Q: A tyrosine on one of the target's loops offers a binder both an aromatic ring and a hydroxyl. It belongs to 50S ribosomal protein L18 from Trebouxiophyceae, and the binder is a nanobody.

The target sequence is: MASVAQAGLKELQLKLFISNKYAYAQIVRASDGNILAAASTIEKGARDGLIGSAVDKSACSRVGELLAERAVGAGIDGVSWQRKQGQRYHGRVASLITSMQKSGLTLV

The starting nanobody is: EVQLVESGGGQVETGGSLRLSCQASGSTISNYFVAWFRQRPGKEREFVATINPNGNFTTYGSSVKGRFTISRDNAKSTVYLQMNSLKPEDTAVYYCYAVNDDDDSWGQGTQVTVSS

Predicted complex (target, then binder):
Amino acid sequence: MASVAQAGLKELQLKLFISNKYAYAQIVRASDGNILAAASTIEKGARDGLIGSAVDKSACSRVGELLAERAVGAGIDGVSWQRKQGQRYHGRVASLITSMQKSGLTLV
Amino acid sequence: EVQLVESGGGQVETGGSLRLSCQASGSTISNYFVAWFRQRPGKEREFVATINPNGNFTTYGSSVKGRFTISRDNAKSTVYLQMNSLKPEDTAVYYCYAVNDDDDSWGQGTQVTVSS
């Protein structure tokens, strides 16, 4: 029973795509690949200075907040981050994840 | 570097519809996020809609949600903006914007004019 519950916790996977030009975070159901929630810096307007500018920690923090808002609204309270080889947990990635957690979406 | 050309702009009556196209060349569009922005007279450029590379995530600005639909056809390297129930306040220059890990690019813009 415990092993089945733990396997189910990896079903909802957080995937992060962060470059100098954009930040995008998505929650994917592992079994079918469907995106259940996502957020990006691209959907913010030029007023915030994000389009055409390097993505910084503040921009990533806003993506984390928006992702959590959408995920919670869809009934999702926890996700598993599957770190890709070469992806580092610091700086902008950490800002996104920290903001996501503060906004109600738990890492499991 | 990807080159973007918008088309489909023009004049249309209130309540009418237009479909804008953003055609990419020099590179495929398939690994790009694509967005539409617009600049209304006397206003700053504002977000309209965006679509992720494989087309399964879209978002819209609040003033166009429910009336506009963004879509893409990666085989044709084209992104579309279907604009329905047009209003005079939709009058603007509409710009296509594409971005991926390495590069971003703007189209030249296409004028949409909605008459009463």
């Amino acid at each position: 029973m415990a092993s089945v519950a733990q396997a189910g916790l990896k079903e909802l996977q957080l995937k992060l795509f962060i470059s100098n030009k954009y930040a995008y975070a998505q929650i994917v159901r592992a079994s079918d690949g469907n995106i259940l929630a996502a957020a990006s810096t691209i959907e913010k307007g030029a007023r915030d200075g994000l389009i055409g500018s390097a993505v910084d920690k503040s921009a990533c923090s806003r993506v984390g907040e928006l992702l959590a808002e959408r995920a919670v609204g869809a009934g999702i309270d926890g996700v598993s981050w599957q770190r890709k080889q070469g992806q580092r947990y610091h700086g902008r990635v950490a800002s996104l994840i920290t903001s996501m957690q503060k906004s109600g979406l738990t890492l499991v | 570097e990807v080159q973007l050309v918008e088309s489909g702009g023009g004049q249309v009556e209130t309540g009418g519809s237009l479909r804008l196209s953003c055609q990419a060349s020099g590179s495929t569009i398939s690994n790009y996020f694509v967005a539409w922005f617009r600049q209304r007279p006397g206003k700053e450029r504002e977000f309209v809609a965006t679509i992720n590379p494989n087309g399964n995530f879209t978002t819209y600005g609040s003033s166009v949600k429910g009336r506009f639909t963004i879509s893409r056809d990666n085989a044709k390297s084209t992104v579309y903006l279907q604009m329905n129930s047009l209003k005079p306040e939709d009058t603007a220059v509409y710009y296509c914007y594409a971005v991926n890990d390495d590069d971003d690019s703007w189209g030249q813009g296409t004028q949409v004019t909605v008459s009463s």

How do they meet?

A: The structures and outcomes here are all computational predictions, not measured or tested by experiment. Numbering is sequential along each chain, with no antibody scheme. That tyrosine, Tyr22, meets the binder's Phe33, Val99 and Asp101. CDR2 lies against the target's Ala38 and Glu43, and framework aromatics cover its Ile51. Each variant is compared with the incumbent, the best design so far.

Q: What happens with asparagine in place of Phe57, in CDR2?

A: The variant is far less likely to bind, by the model. The ring rests on Ala38 in a target strand, and with asparagine no reliable pose emerges. A small polar amide is probably a poor cover for this surface.

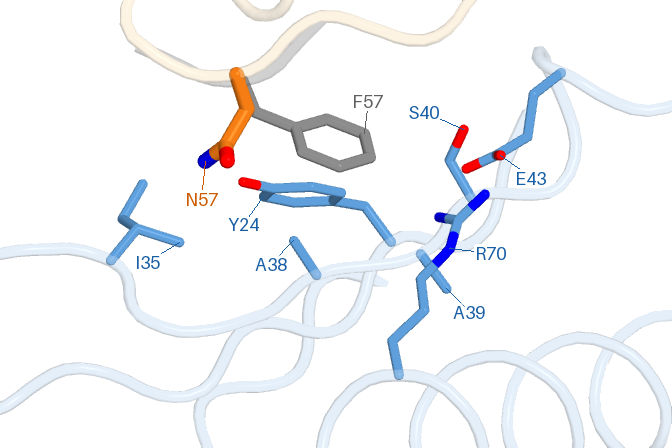
Asparagine in place of Phe57, overlaid on the earlier pose near the target's Tyr24, Ile35 and Ala38, with the old side chain gray, the new one orange and target residues blue. Throughout, dashed lines are the polar contacts of just the one model drawn; some don't hold up in repeat predictions, and the text doesn't count them.

Q: And asparagine in place of Thr50, also in CDR2?

A: Binding becomes less likely, by the model. Threonine only grazes the target's Ile42 and Glu43, yet the variant has no dependable placement. Threonine's compact, branched shape may suit that spot better than an amide.

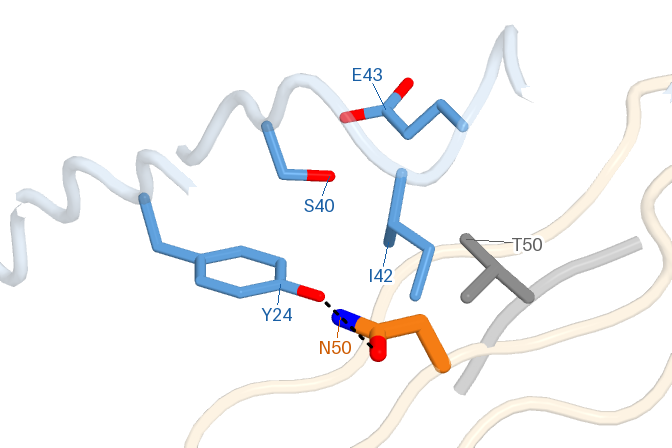
Asparagine in place of Thr50, with the target's Tyr24, Ser40, Ile42 and Glu43.

Q: What about isoleucine in place of Phe57?

A: The model makes this variant much less likely to bind. The ring that lies on the target's Ala38 is gone, and the docking is again uncertain. Isoleucine is hydrophobic, so taken with asparagine it suggests a need for a broad, flat side chain.

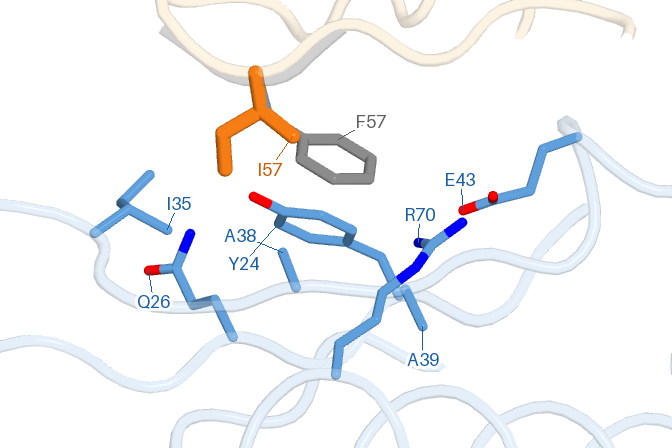
Isoleucine in place of Phe57, overlaid on the earlier pose near the target's Tyr24, Ile35 and Ala38.

Q: How does tyrosine in place of Phe33, in CDR1, fare?

A: It is far less likely to bind, by the model. Phenylalanine nestles against the target's Tyr22, Tyr24 and Ile42, while tyrosine yields no convincing pose. The added hydroxyl may lack room or a hydrogen-bond partner there.

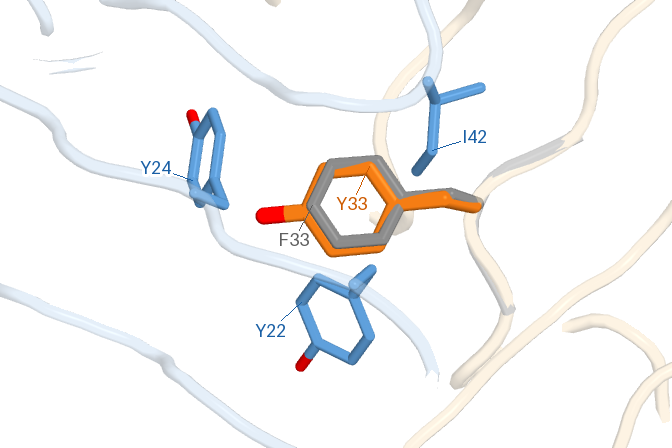
Tyrosine in place of Phe33, overlaid on the earlier pose beside the target's Tyr22, Tyr24 and Ile42.

Q: What does methionine in place of Val34, in CDR1, do?

A: It makes the nanobody more likely to bind, by the model, and this variant becomes the incumbent. Neither residue keeps steady contact with the target, and the binder's Asp104 even stops packing against the target's Lys21. The contacts don't explain the gain. This position usually faces the nanobody's core, so methionine may support the loop from within.

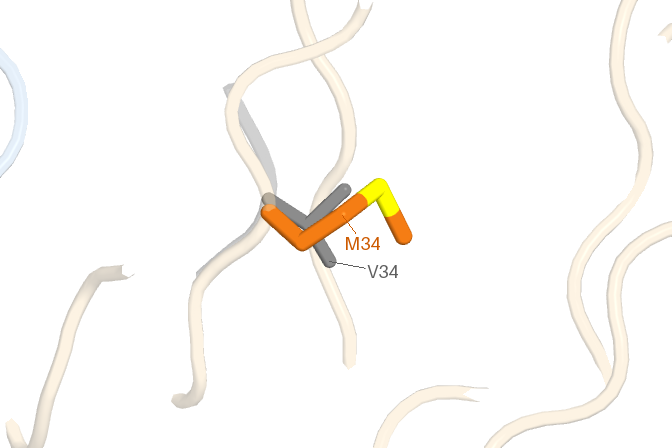
Methionine in place of Val34, with no target residue near enough to draw.

Q: With Met34 carried forward, what about glycine in place of Asp102, in CDR3?

A: The predicted chance of binding falls. Both residues only brush the target's Lys21, so the contacts don't account for it. Glycine may leave the loop too loose.

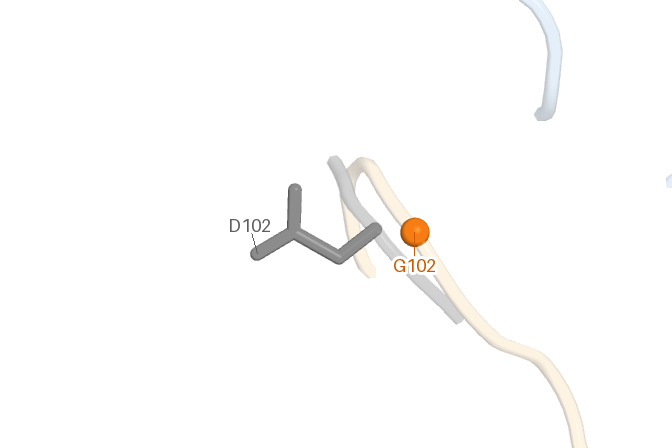
Glycine in place of Asp102, with no target residue in drawing range.

Q: And aspartate in place of Asn52, in CDR2?

A: By the model, binding is far less likely. Asparagine lightly touches the target's Tyr24 and Ile35, and aspartate leaves the complex without a trustworthy pose. The shapes are similar, so the cost may come from putting a charge beside largely nonpolar residues, or from losing the amide's hydrogen-bond donor.

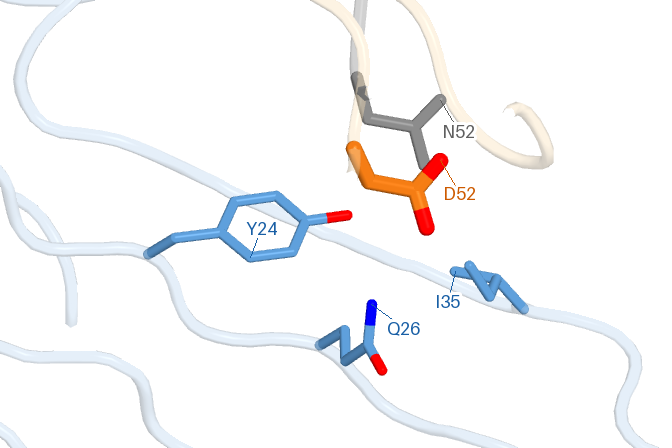
Aspartate in place of Asn52, with the target's Tyr24, Gln26 and Ile35.

Q: What comes of histidine in place of Asn100, in CDR3?

A: The variant is less likely to bind, by the model. Asparagine skims the target's Ser19, Lys21 and Tyr22, and histidine only Tyr22. The binder's Asp101 gains a backbone hydrogen bond to Ser19, while its Asp102 packs against the target's Asn20 and hydrogen-bonds to that residue's backbone. However, Asp101 loses its hydrogen bond to Tyr22, which may be worth more than the new contacts.

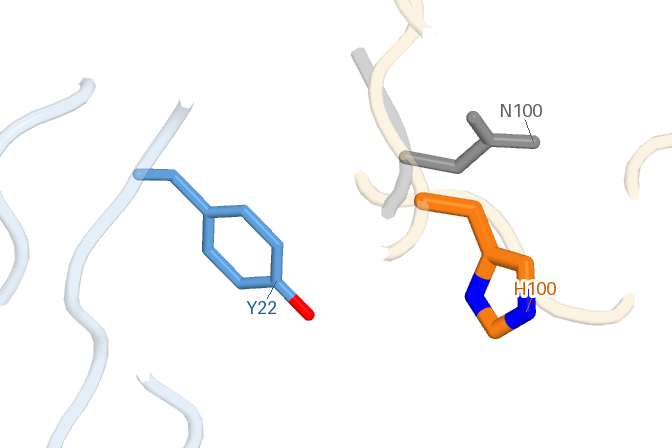
Histidine in place of Asn100, beside the target's Tyr22.

Q: What about glutamate in place of Asp102?

A: This one is less likely to bind than the incumbent, by the model. The faint contact with the target's Lys21 is unchanged and offers no explanation. Since glutamate keeps the charge and still loses ground, as glycine does, aspartate's short side chain may help shape the loop.

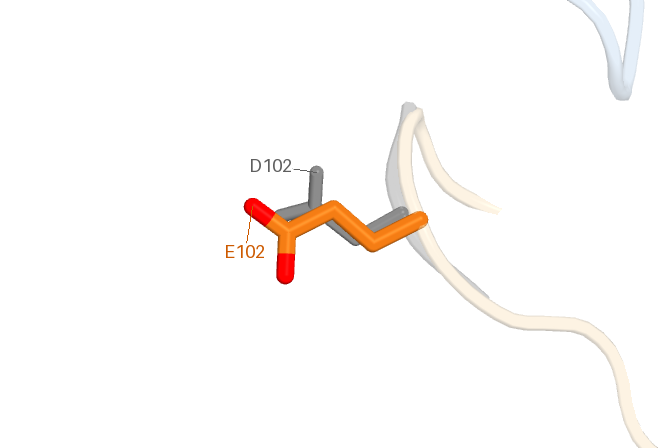
Glutamate in place of Asp102, with no target residue close enough to show.

Q: And methionine in place of Val99, in CDR3?

A: The model rates binding as much less likely. Valine fits among the target's Lys21, Tyr22 and Ile42, whereas the methionine variant has no reliable pose. The longer chain probably overfills that space.

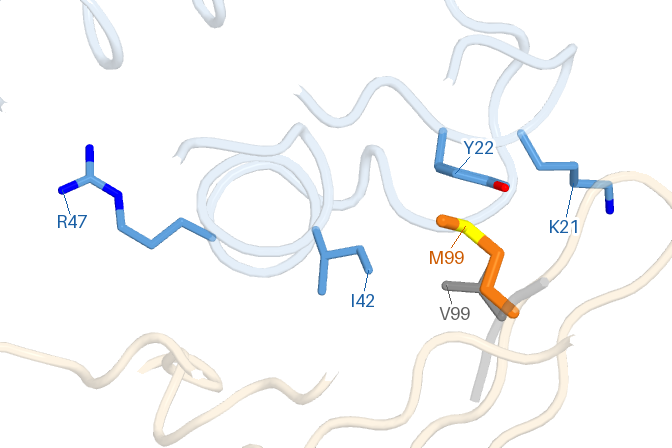
Methionine in place of Val99, with the target's Lys21, Tyr22, Ile42 and Arg47.

Q: How about phenylalanine in place of Val99?

A: It too is far less likely to bind, by the model. Valine's fit against the target's Lys21, Tyr22 and Ile42 again gives way to uncertain docking. A flexible chain and a rigid ring both do poorly, which points to a size limit.

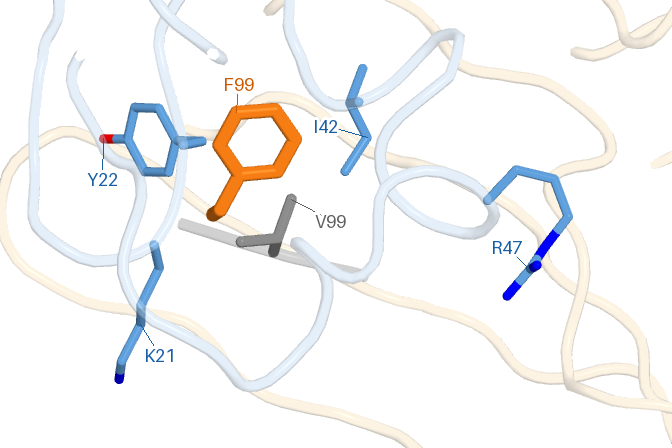
Phenylalanine in place of Val99, with the target's Lys21, Tyr22, Ile42 and Arg47.

Q: What happens with histidine in place of Tyr97, at the base of CDR3?

A: Predicted binding becomes far less likely. Tyrosine lies on the target's Ile51 in the starting design but has no steady target contact in the incumbent, so contacts hardly explain why histidine finds no convincing pose. The larger ring may support the binder's own surface.

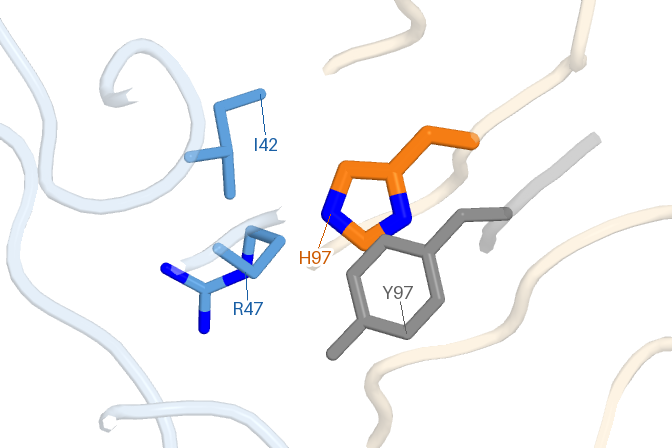
Histidine in place of Tyr97, with the target's Ile42 and Arg47.

Q: And glycine in place of Asn56, in CDR2?

A: That variant is much less likely to bind, by the model. Asparagine just reaches the target's Ile35, and glycine gives no dependable placement. So light a contact seems too little to account for this. Added flexibility might unsettle the binder's neighbouring Phe57.

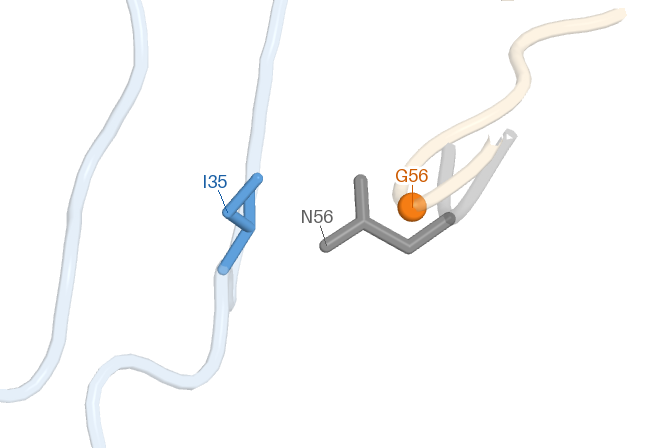
Glycine in place of Asn56, near the target's Ile35.

Q: What does alanine in place of Thr58, in CDR2, do?

A: The variant is more likely to bind, by the model, and takes over as the incumbent. Neither side chain holds a steady contact with the target, but other binder residues gain some. Phe37 now meets the target's Ile42, Phe57 reaches its Leu36, and Thr59 hydrogen-bonds to its Glu43. The smaller residue may let CDR2 settle more closely.

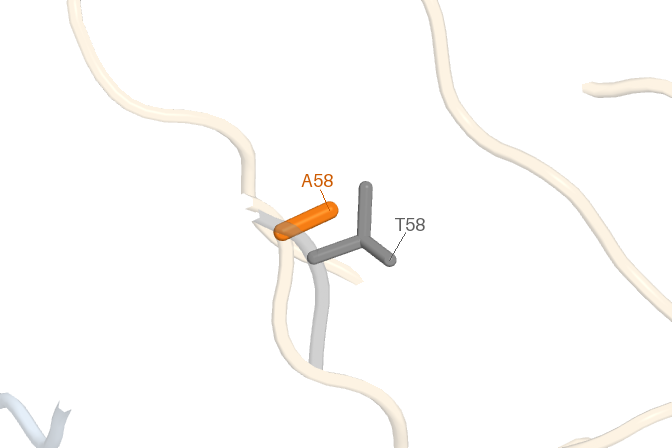
Alanine in place of Thr58, with no target residue near enough to draw.

Q: With Met34 and Ala58 both kept, what about leucine in place of Phe33?

A: Binding is far less likely, by the model. Leucine still touches the target's Tyr22 and Ile42 but misses Tyr24, and the binder's Asp101 loses its hydrogen bond to Tyr22. The full ring appears necessary to span this patch.

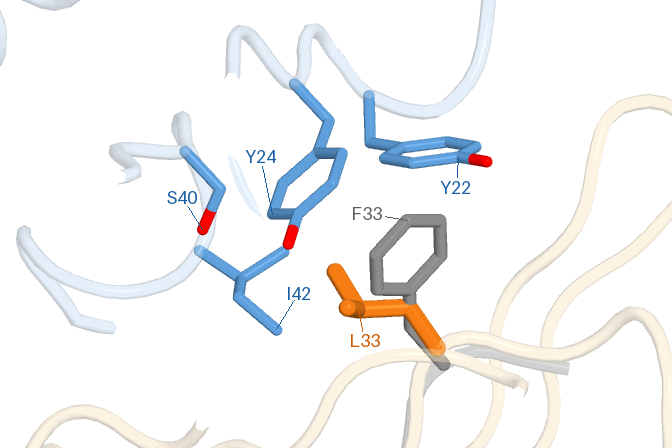
Leucine in place of Phe33, with the target's Tyr22, Tyr24, Ser40 and Ile42.

Q: And phenylalanine in place of Asp103, in CDR3?

A: The model finds it about as likely to bind, so the incumbent stays. Either residue only grazes the target's Lys21. Tolerance of so different a side chain suggests that this position contributes little.

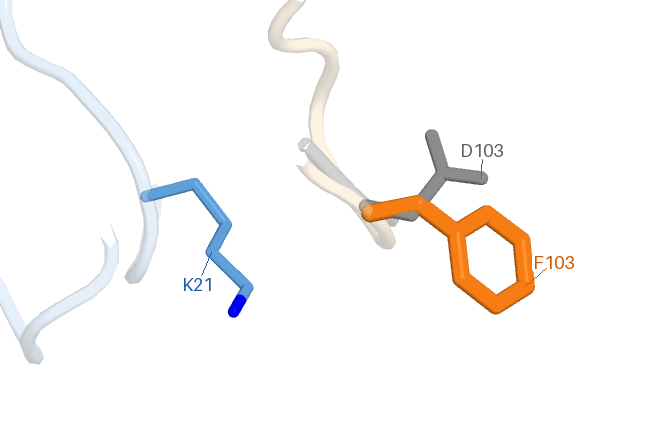
Phenylalanine in place of Asp103, near the target's Lys21.

Q: How does tyrosine in place of Phe33 fare in this incumbent?

A: It is again far less likely to bind, by the model. This time it has a pose and keeps the contacts with the target's Tyr22, Tyr24 and Ile42. Yet the binder's Phe57 loses the target's Leu36, and its Thr59 loses Arg70. Accommodating the hydroxyl may shift the nanobody and loosen CDR2.

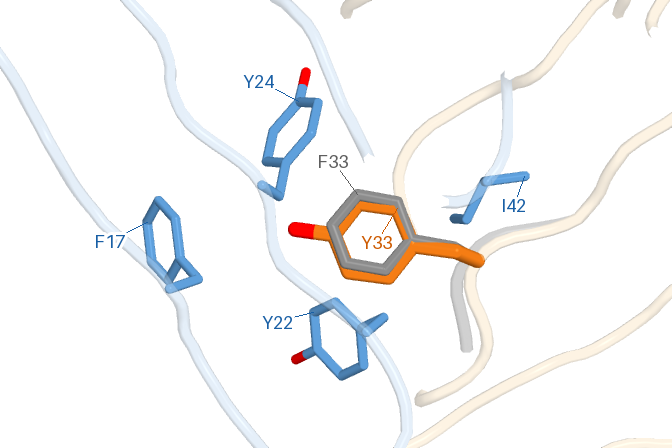
Tyrosine in place of Phe33, with the target's Phe17, Tyr22, Tyr24 and Ile42.

Q: What about tryptophan in place of Thr59, in CDR2?

A: By the model, it is much less likely to bind. Threonine hydrogen-bonds to the target's Glu43 and packs against Glu43 and Arg70. Tryptophan keeps the Glu43 interactions and reaches Tyr24 and Ala38, but gives up Arg70, while the binder's Phe57 loses the target's Leu36 and Ala37. The bulky ring seems to crowd Phe57 out of its seat.

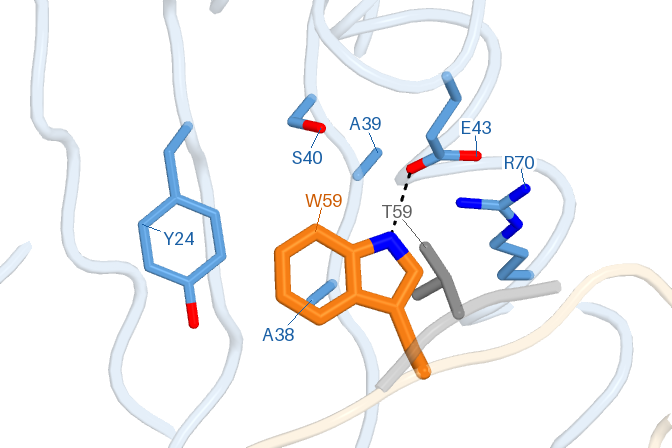
Tryptophan in place of Thr59, with the target's Tyr24, Ala38, Glu43 and Arg70.

Q: Which design is best overall?

A: The one with methionine in place of Val34 and alanine in place of Thr58. By the model, it is far more likely to bind than the start, though its interface is predicted with only moderate confidence.

Its sequence is: EVQLVESGGGQVETGGSLRLSCQASGSTISNYFMAWFRQRPGKEREFVATINPNGNFATYGSSVKGRFTISRDNAKSTVYLQMNSLKPEDTAVYYCYAVNDDDDSWGQGTQVTVSS

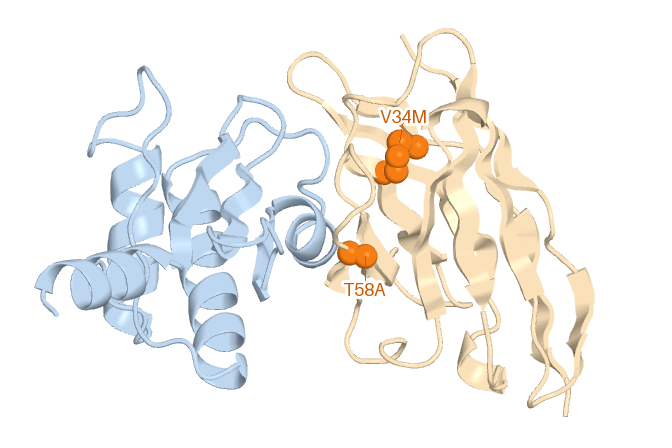
The whole final complex, target pale blue and binder pale orange, with the Met34 and Ala58 side chains as orange spheres.

Q: What does this target want from a binder?

A: The predictions favor phenylalanine at binder position 33, against the target's Tyr22, Tyr24 and Ile42, and another at 57, along the target's Ile35 to Ala38. They favor compact valine at 99, beside the target's Lys21 and Ile42, and small, polar threonine at 59, bonded to its Glu43.

In the best model, the binder's Asp101 hydrogen-bonds to the target's Tyr22, and its Asp104 forms a salt bridge with Lys21. Its Phe37, Phe47, Tyr97 and Trp106 together cover the target's Ile42 and Ile51. Of these supporting positions, only 97 is varied, and tyrosine is preferred to histidine.

The predictions disfavor extra bulk at 59 or 99, a hydroxyl at 33, losing the ring at 33 or 57, and a negative charge at 52. Even the binder's lightly touching Thr50, Asn56, Asn100 and Asp102 do better than the replacements tried. The predicted gains come from Met34 and Ala58, which have no steady target contact and probably help position the residues that do.